Client: Which surface does my minibinder cover on phosphohistidine phosphatase from Lentisphaera?

Target sequence: MLELIILRHAHAGEALTDFDRPLRGKGREEALQVGKVFEEKNIFPDYALVSPAARTIETYDLASQNWPNCPIVQPRSIYNGSLNSLLEALSEIPEGVQRAIIVAHNPGVSFLAEELNQAHDYLGFSPADWCYMSLNIEKWEDIHPTCATVISYA

Starting binder: MSYAERIKELLARQEEAREQGLKDEDELLSILLEARAVKQDAENDGNKRVAKQVNAIAREAARLVADPSDAGQQSELIIQLMRRFVRNN

Here is the predicted structure of the unmutated complex.
């Protein structure tokens, strides 16, 4: 079994372009708190897919500041990516990765969680919400609808 | 009107408002109130599947009313949920 953490970026502010929108003070506090939650659970990713937008990078950097280091990739395809773009990015995770985190955006993260969840229950993501799942697959290339069970979410 | 026709009218109004340059939140209260009404009517009719599906729309609309930050992403989510509802019903 593999594991996935889906994280929506925290509350963002304004900038000249959407890509450059930074976190707000509230959002930075939220990202730090996400980091603490996973520390308390002793649950850490060994691979990170982070959208290259400023708000998603900042969310991951703050959340992970006390986590063990892991490889980070920033596929442009997951910046405001569709469900299918997110699934494709997840399918490309290298063999040997046991727990990945994806840090991205609505609507994609909400549809991704719903699609993977074997119950197909809609969960919804507010800024900084996360969903932690076990995947009933042995390779990331085998990711498919309904392959996951939700372990916890907030 | 059917559940789907009620949501289809909301979706058409939202898409027309976008074409005319109105902000997505101008229709937000209407979406919230009608989605809640459709949910209540579906519950009264014993249609739990429809009630659950339209509840996703109502919840996301309520979240945007309570917290208008990232309105573009949240509005797009609400629109896609309405489109899916119309397709499935």

Consultant: It covers a basic, histidine-rich patch around target R8, H9, H11 and R21, and a neighboring nonpolar stretch at P107, F111 and Y122. The structures and binding changes here are all computed, with no measurement to confirm them. Each mutant alters the template, meaning the best binder so far.

Client: Binder K52 forms a salt bridge with target D121, and L77 rests against target P107, S110 and F111. With K52R+L77Q, does the predicted hold change?

Consultant: Yes, it weakens sharply, and no reliable pose emerges. Arginine preserves the charge, so I suspect the polar glutamine on a nonpolar surface, though neither mutation is isolated.

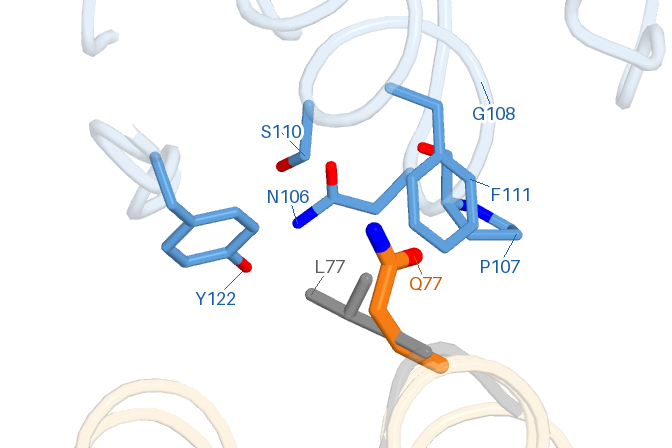
L77Q overlaid on the template's pose near target P107, S110 and F111, with the old side chain gray, the new orange and the target blue. These views use one predicted model apiece and draw its polar contacts as dashes; the text goes by what most predictions agree on, which may be fewer bonds.

Client: Binder Q73 hydrogen-bonds to target H9, while L77, Q80 and L81 all touch target F111. Suppose Q73H+L77F+Q80V+L81Y were present. Would you expect a poorer binder?

Consultant: Yes, a much poorer one, with no dependable predicted pose. The added rings may crowd the interface, but blame can't be assigned.

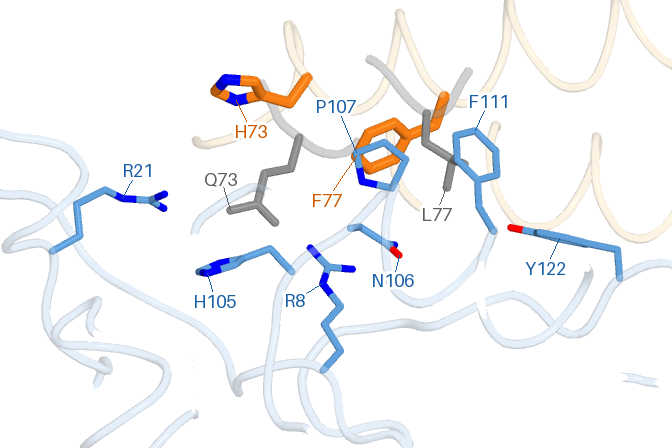
Q73H+L77F near target R8, H105, P107 and F111.

Client: K52R+L77R changes that same salt bridge and nonpolar contact. Tighter or looser in the prediction?

Consultant: Far looser, without a convincing pose. Burying a charge against target P107 and F111 is probably costly, although K52R again clouds the comparison.

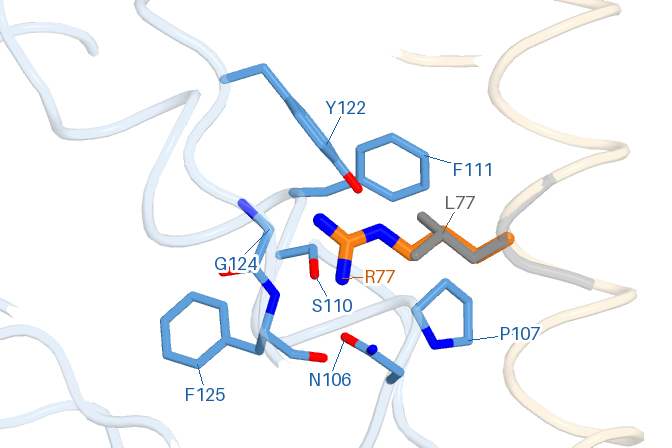
L77R overlaid on the template's pose near target P107, S110 and F111.

Client: I'm curious whether Q73E, replacing the glutamine bonded to target H9, leaves the target more firmly bound in the model.

Consultant: Much more firmly, and it becomes the template. E73 makes salt bridges with target R8 and R55, hydrogen-bonds to H9, H105 and the N106 backbone, and nestles against those last residues. Glutamate is about glutamine's size, so the gain likely comes from placing negative charge in a basic pocket.

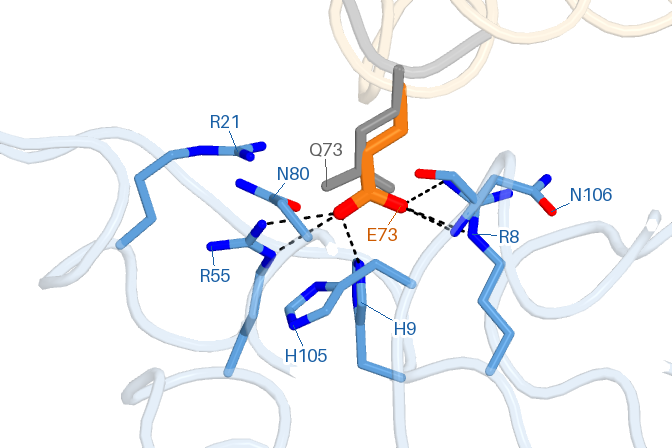
Q73E among target R8, H9, R55, H105 and N106.

Client: Binder A56 lies against target Y122, and Q74 only grazes target R8, N106 and F125. Your call on A56P+Q74D: keep, cut or indifferent?

Consultant: Keep both; predicted binding improves. P56 still touches target Y122, while D74 pairs with R8 and hydrogen-bonds to N106. Binder R59 and R63 also gain hydrogen bonds, to the target's L123 backbone and S126 respectively. The extra acid plausibly helps, but proline may contribute.

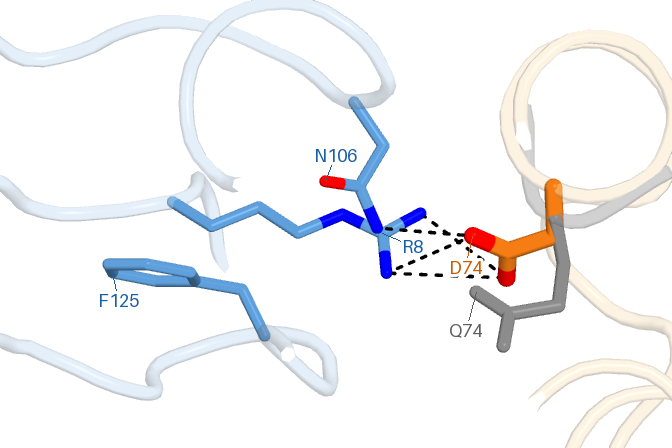
Q74D beside target R8, N106 and F125.

Client: Binder D70 pairs with target R21, and D74 with target R8. What's the likely effect of D70F+D74N?

Consultant: A large predicted loss. F70 leans on target H11 and P127, and N74 hydrogen-bonds to R8 and N106, but the salt bridges go, as does binder D67's bond to target H11. Neutral contacts seem a poor substitute for charge here.

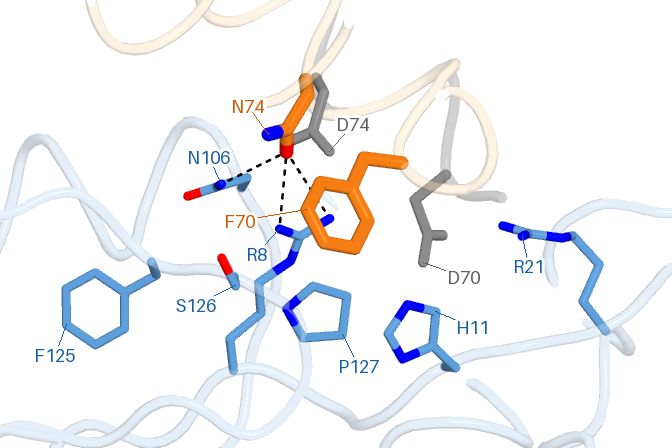
D70F+D74N near target R8, H11, R21, N106 and P127.

Client: Binder E76 touches target P107, whereas L22, A61 and L32 make no lasting contact. If we swap in L22N+L32A+A61S+E76A, does the modelled grip change?

Consultant: Yes, it strengthens, and all four mutations enter the template. A76 still touches target P107 and the others stay off the interface, so the contacts don't explain the gain.

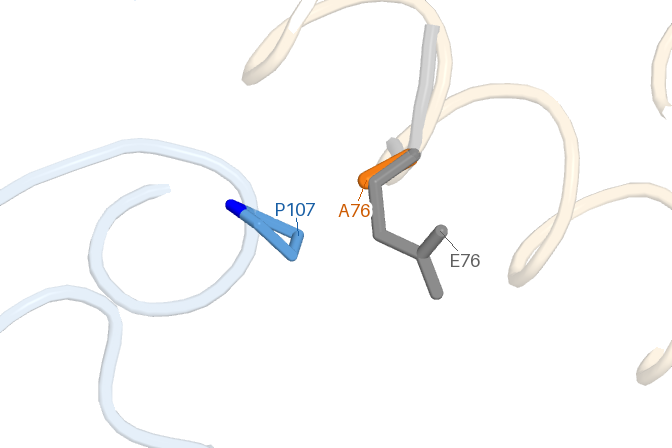
E76A beside target P107.

Client: Suppose L77I replaced the leucine on target P107, S110 and F111. Would predicted binding be poorer?

Consultant: Yes, so leucine stays. I77 keeps target P107 and F111 but trades S110 for Y122. Binder S69 gains a hydrogen bond to target R24, while D74 loses its bond to target N106, and R63 its bond to the target's F125 backbone. Branching nearer the backbone may shift the fit, suggesting that shape matters alongside hydrophobicity.

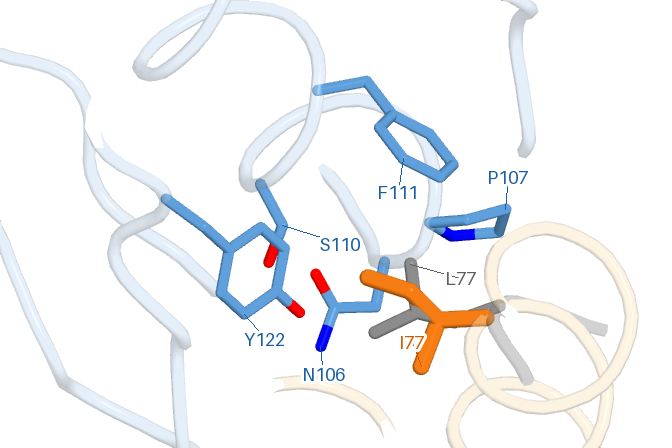
L77I near target P107, S110, F111 and Y122.

Client: D74M replaces the aspartate that engages target R8 and N106. Is modelled binding tighter or looser?

Consultant: Looser. Methionine merely brushes those residues, and binder R63 lets go of the target's F125 backbone. This lone mutation suggests that the aspartate's polar contacts are useful.

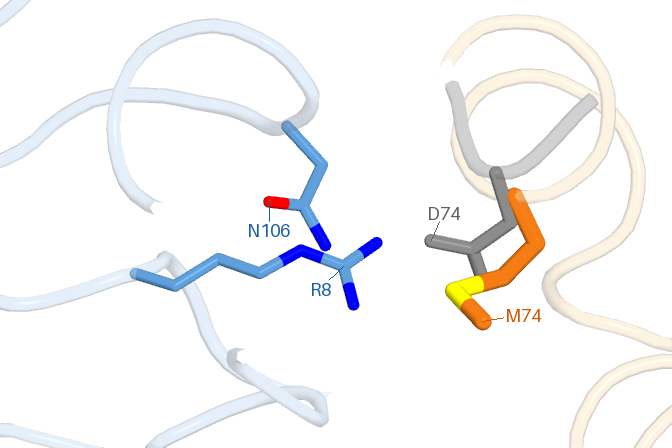
D74M beside target R8 and N106.

Client: Binder E60 touches and hydrogen-bonds to target Y122. S69 bonds to target H11 and, through its backbone, to R21. Would you expect E60L+S69Y to hold more firmly than the template?

Consultant: No, much less firmly in the prediction. L60 scarcely reaches target Y122. Y69 keeps the backbone bond and lies against target R24, but loses H11. Either missing side-chain hydrogen bond could be responsible.

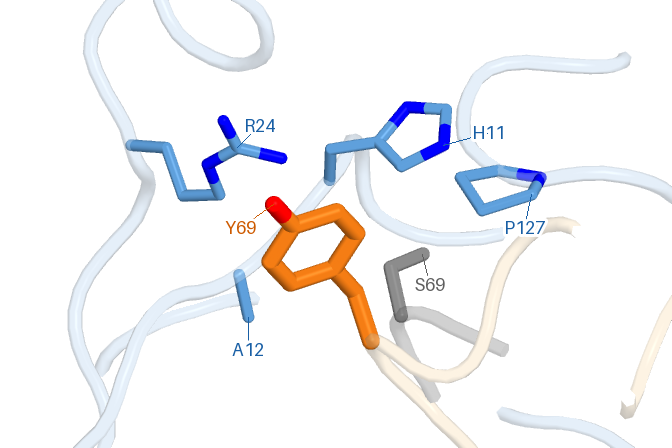
S69Y near target H11, A12, R24 and P127.

Client: Binder P56 touches target Y122, R59 bonds to the target's L123 backbone, L81 sits against target F111 and Y122, and R84 pairs with target E114. Keep or cut P56I+R59T+L81G+R84Q?

Consultant: Cut; predicted binding falls steeply and the pose is uncertain. Glycine removes nonpolar bulk and can destabilize a helix, while glutamine cannot form a salt bridge. Their individual costs are unknown.

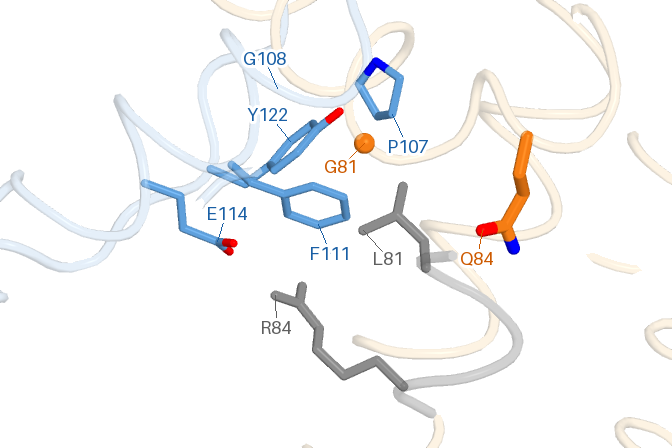
L81G+R84Q overlaid on the template's pose near target F111, E114 and Y122.

Client: Binder R59 bonds to the target's L123 backbone, D67 to target H11, and D70 to H9 and R21, while L77 covers the nonpolar patch. What's the likely effect of R59Y+D67L+D70L+L77G?

Consultant: A large computed loss, with no trustworthy pose. Stripping away loop acids and the leucine side chain together probably undermines both halves of the interface.

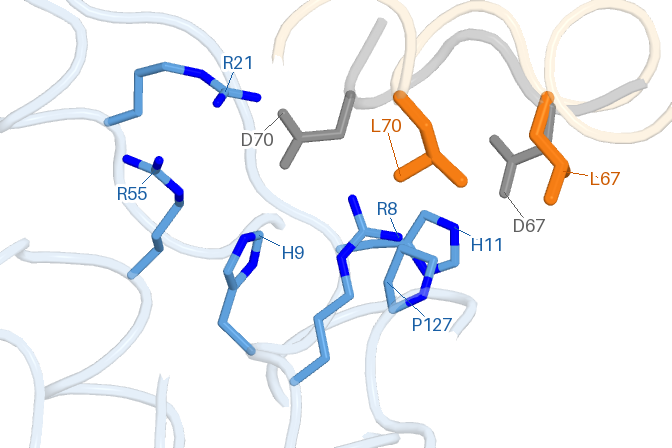
D67L+D70L overlaid on the template's pose near target H9, H11 and R21.

Client: With binder P56 on target Y122 and D74 on target R8 and N106, does swapping in P56Y+D74L alter the predicted hold?

Consultant: Yes, it drops greatly, and the model finds no settled pose. Leucine probably shares methionine's drawback at 74, and tyrosine may be too bulky at 56.

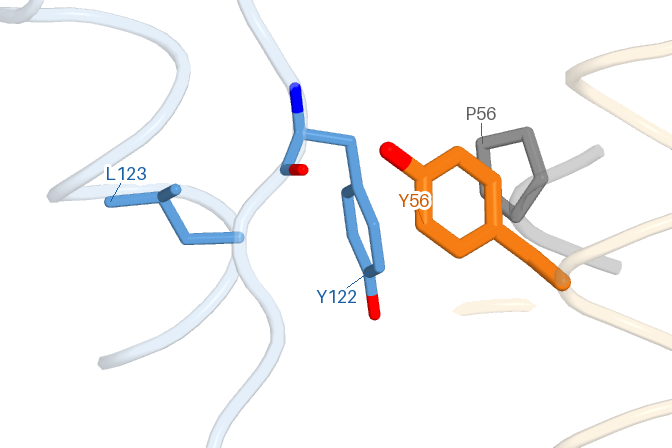
P56Y overlaid on the template's pose near target Y122 and L123.

Client: Binder E73 occupies the basic pocket, and L77 the nonpolar patch. Suppose E73L+L77I were present. Is a poorer binder predicted?

Consultant: Yes, far poorer. L73 touches only target N106, I77 touches N106 and P107, and binder D70 and D74 lose their salt bridges. Binder K52 gains a bond to the target's A119 backbone. L77I alone costs less, so losing the glutamate probably adds substantial damage.

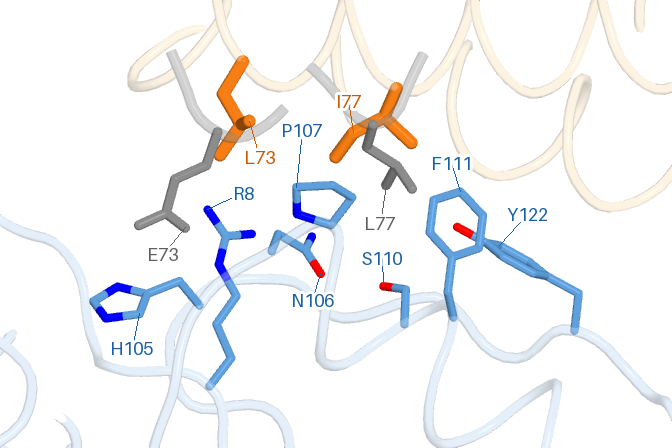
E73L+L77I near target R8, H105, N106, P107 and F111.

Client: Binder Q80 rests on target P107 and F111; N44, A62 and V65 have no stable contact. Tighter or looser predicted binding after N44D+A62K+V65I+Q80M?

Consultant: Neither, really, so the template stands. M80 touches the same residues and the others remain out of contact. Position 80 seems to accept either long, uncharged side chain.

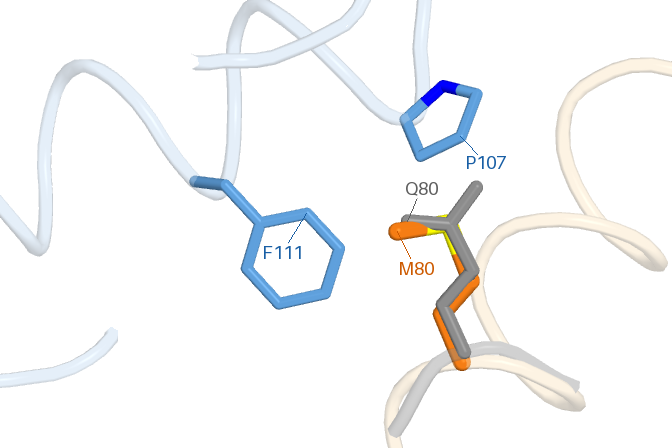
Q80M beside target P107 and F111.

Client: Binder R59 bonds to the target's L123 backbone, E73 and D74 engage the basic pocket, and Q80 touches target P107 and F111. Does R59L+E73Q+D74E+Q80N bind more firmly in the model?

Consultant: No, far less firmly. E74 preserves the aspartate's contacts, but Q73 only hydrogen-bonds to target N80. Binder L59 moves onto target Y122, and binder positions 76 and 80 lose target P107. Since Q73E alone brings a large predicted gain, its reversal is the leading suspect.

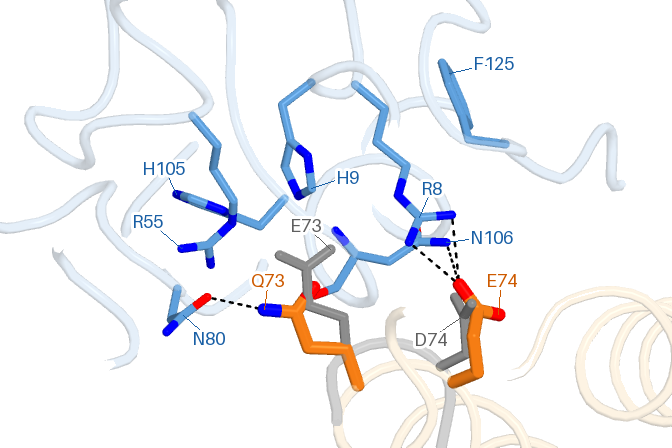
E73Q+D74E near target R8, H9, R55, N80 and N106.

Client: Binder D70 engages target H9 and R21, and D74 engages target R8 and N106. What's your call on D70K+D74N?

Consultant: Cut; predicted binding is much worse. K70 finds no lasting partner, N74 only hydrogen-bonds to target R8, and binder R63 loses target F125 and S126. Losing both acids and bringing lysine toward a basic surface likely spoils the charge match.

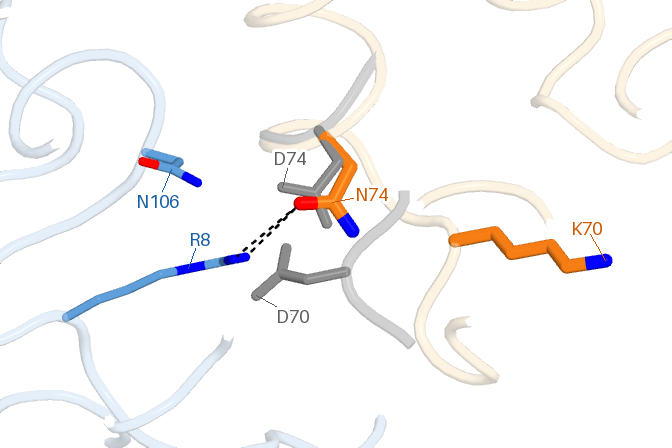
D70K+D74N near target R8 and N106, with the old binder overlaid on the new pose.

Client: Which design comes out best?

Consultant: The one carrying L22N+L32A+A56P+A61S+Q73E+Q74D+E76A. It is predicted to bind far better than the start, with a confidently modelled interface.

Final binder: MSYAERIKELLARQEEAREQGNKDEDELLSIALEARAVKQDAENDGNKRVAKQVNPIARESARLVADPSDAGEDSALIIQLMRRFVRNN

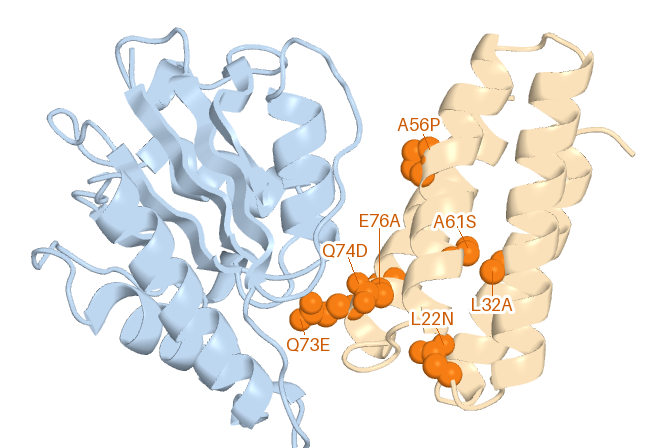
The final complex, with the target pale blue, the binder pale orange and side chains that differ from the start as orange spheres.

Client: So what does this target want?

Consultant: The predictions favor acids facing its basic pocket, beside well-fitted nonpolar packing. The clearest evidence supports binder E73 against target R8 and R55, D74 against target R8 and N106, and leucine at 77 on target P107, S110 and F111.

The best design also keeps binder D67, S69 and D70 along target H9, H11 and R21; P56, E60 and L81 around target Y122; R59 at the target's L123 backbone; and R84 opposite target E114. These are only changed in combinations, so their individual value is less certain. Binder position 80 appears more forgiving.

The predictions argue against neutralizing or reversing the acids, trading hydrogen bonds for nonpolar bulk, and replacing binder L77, even with isoleucine.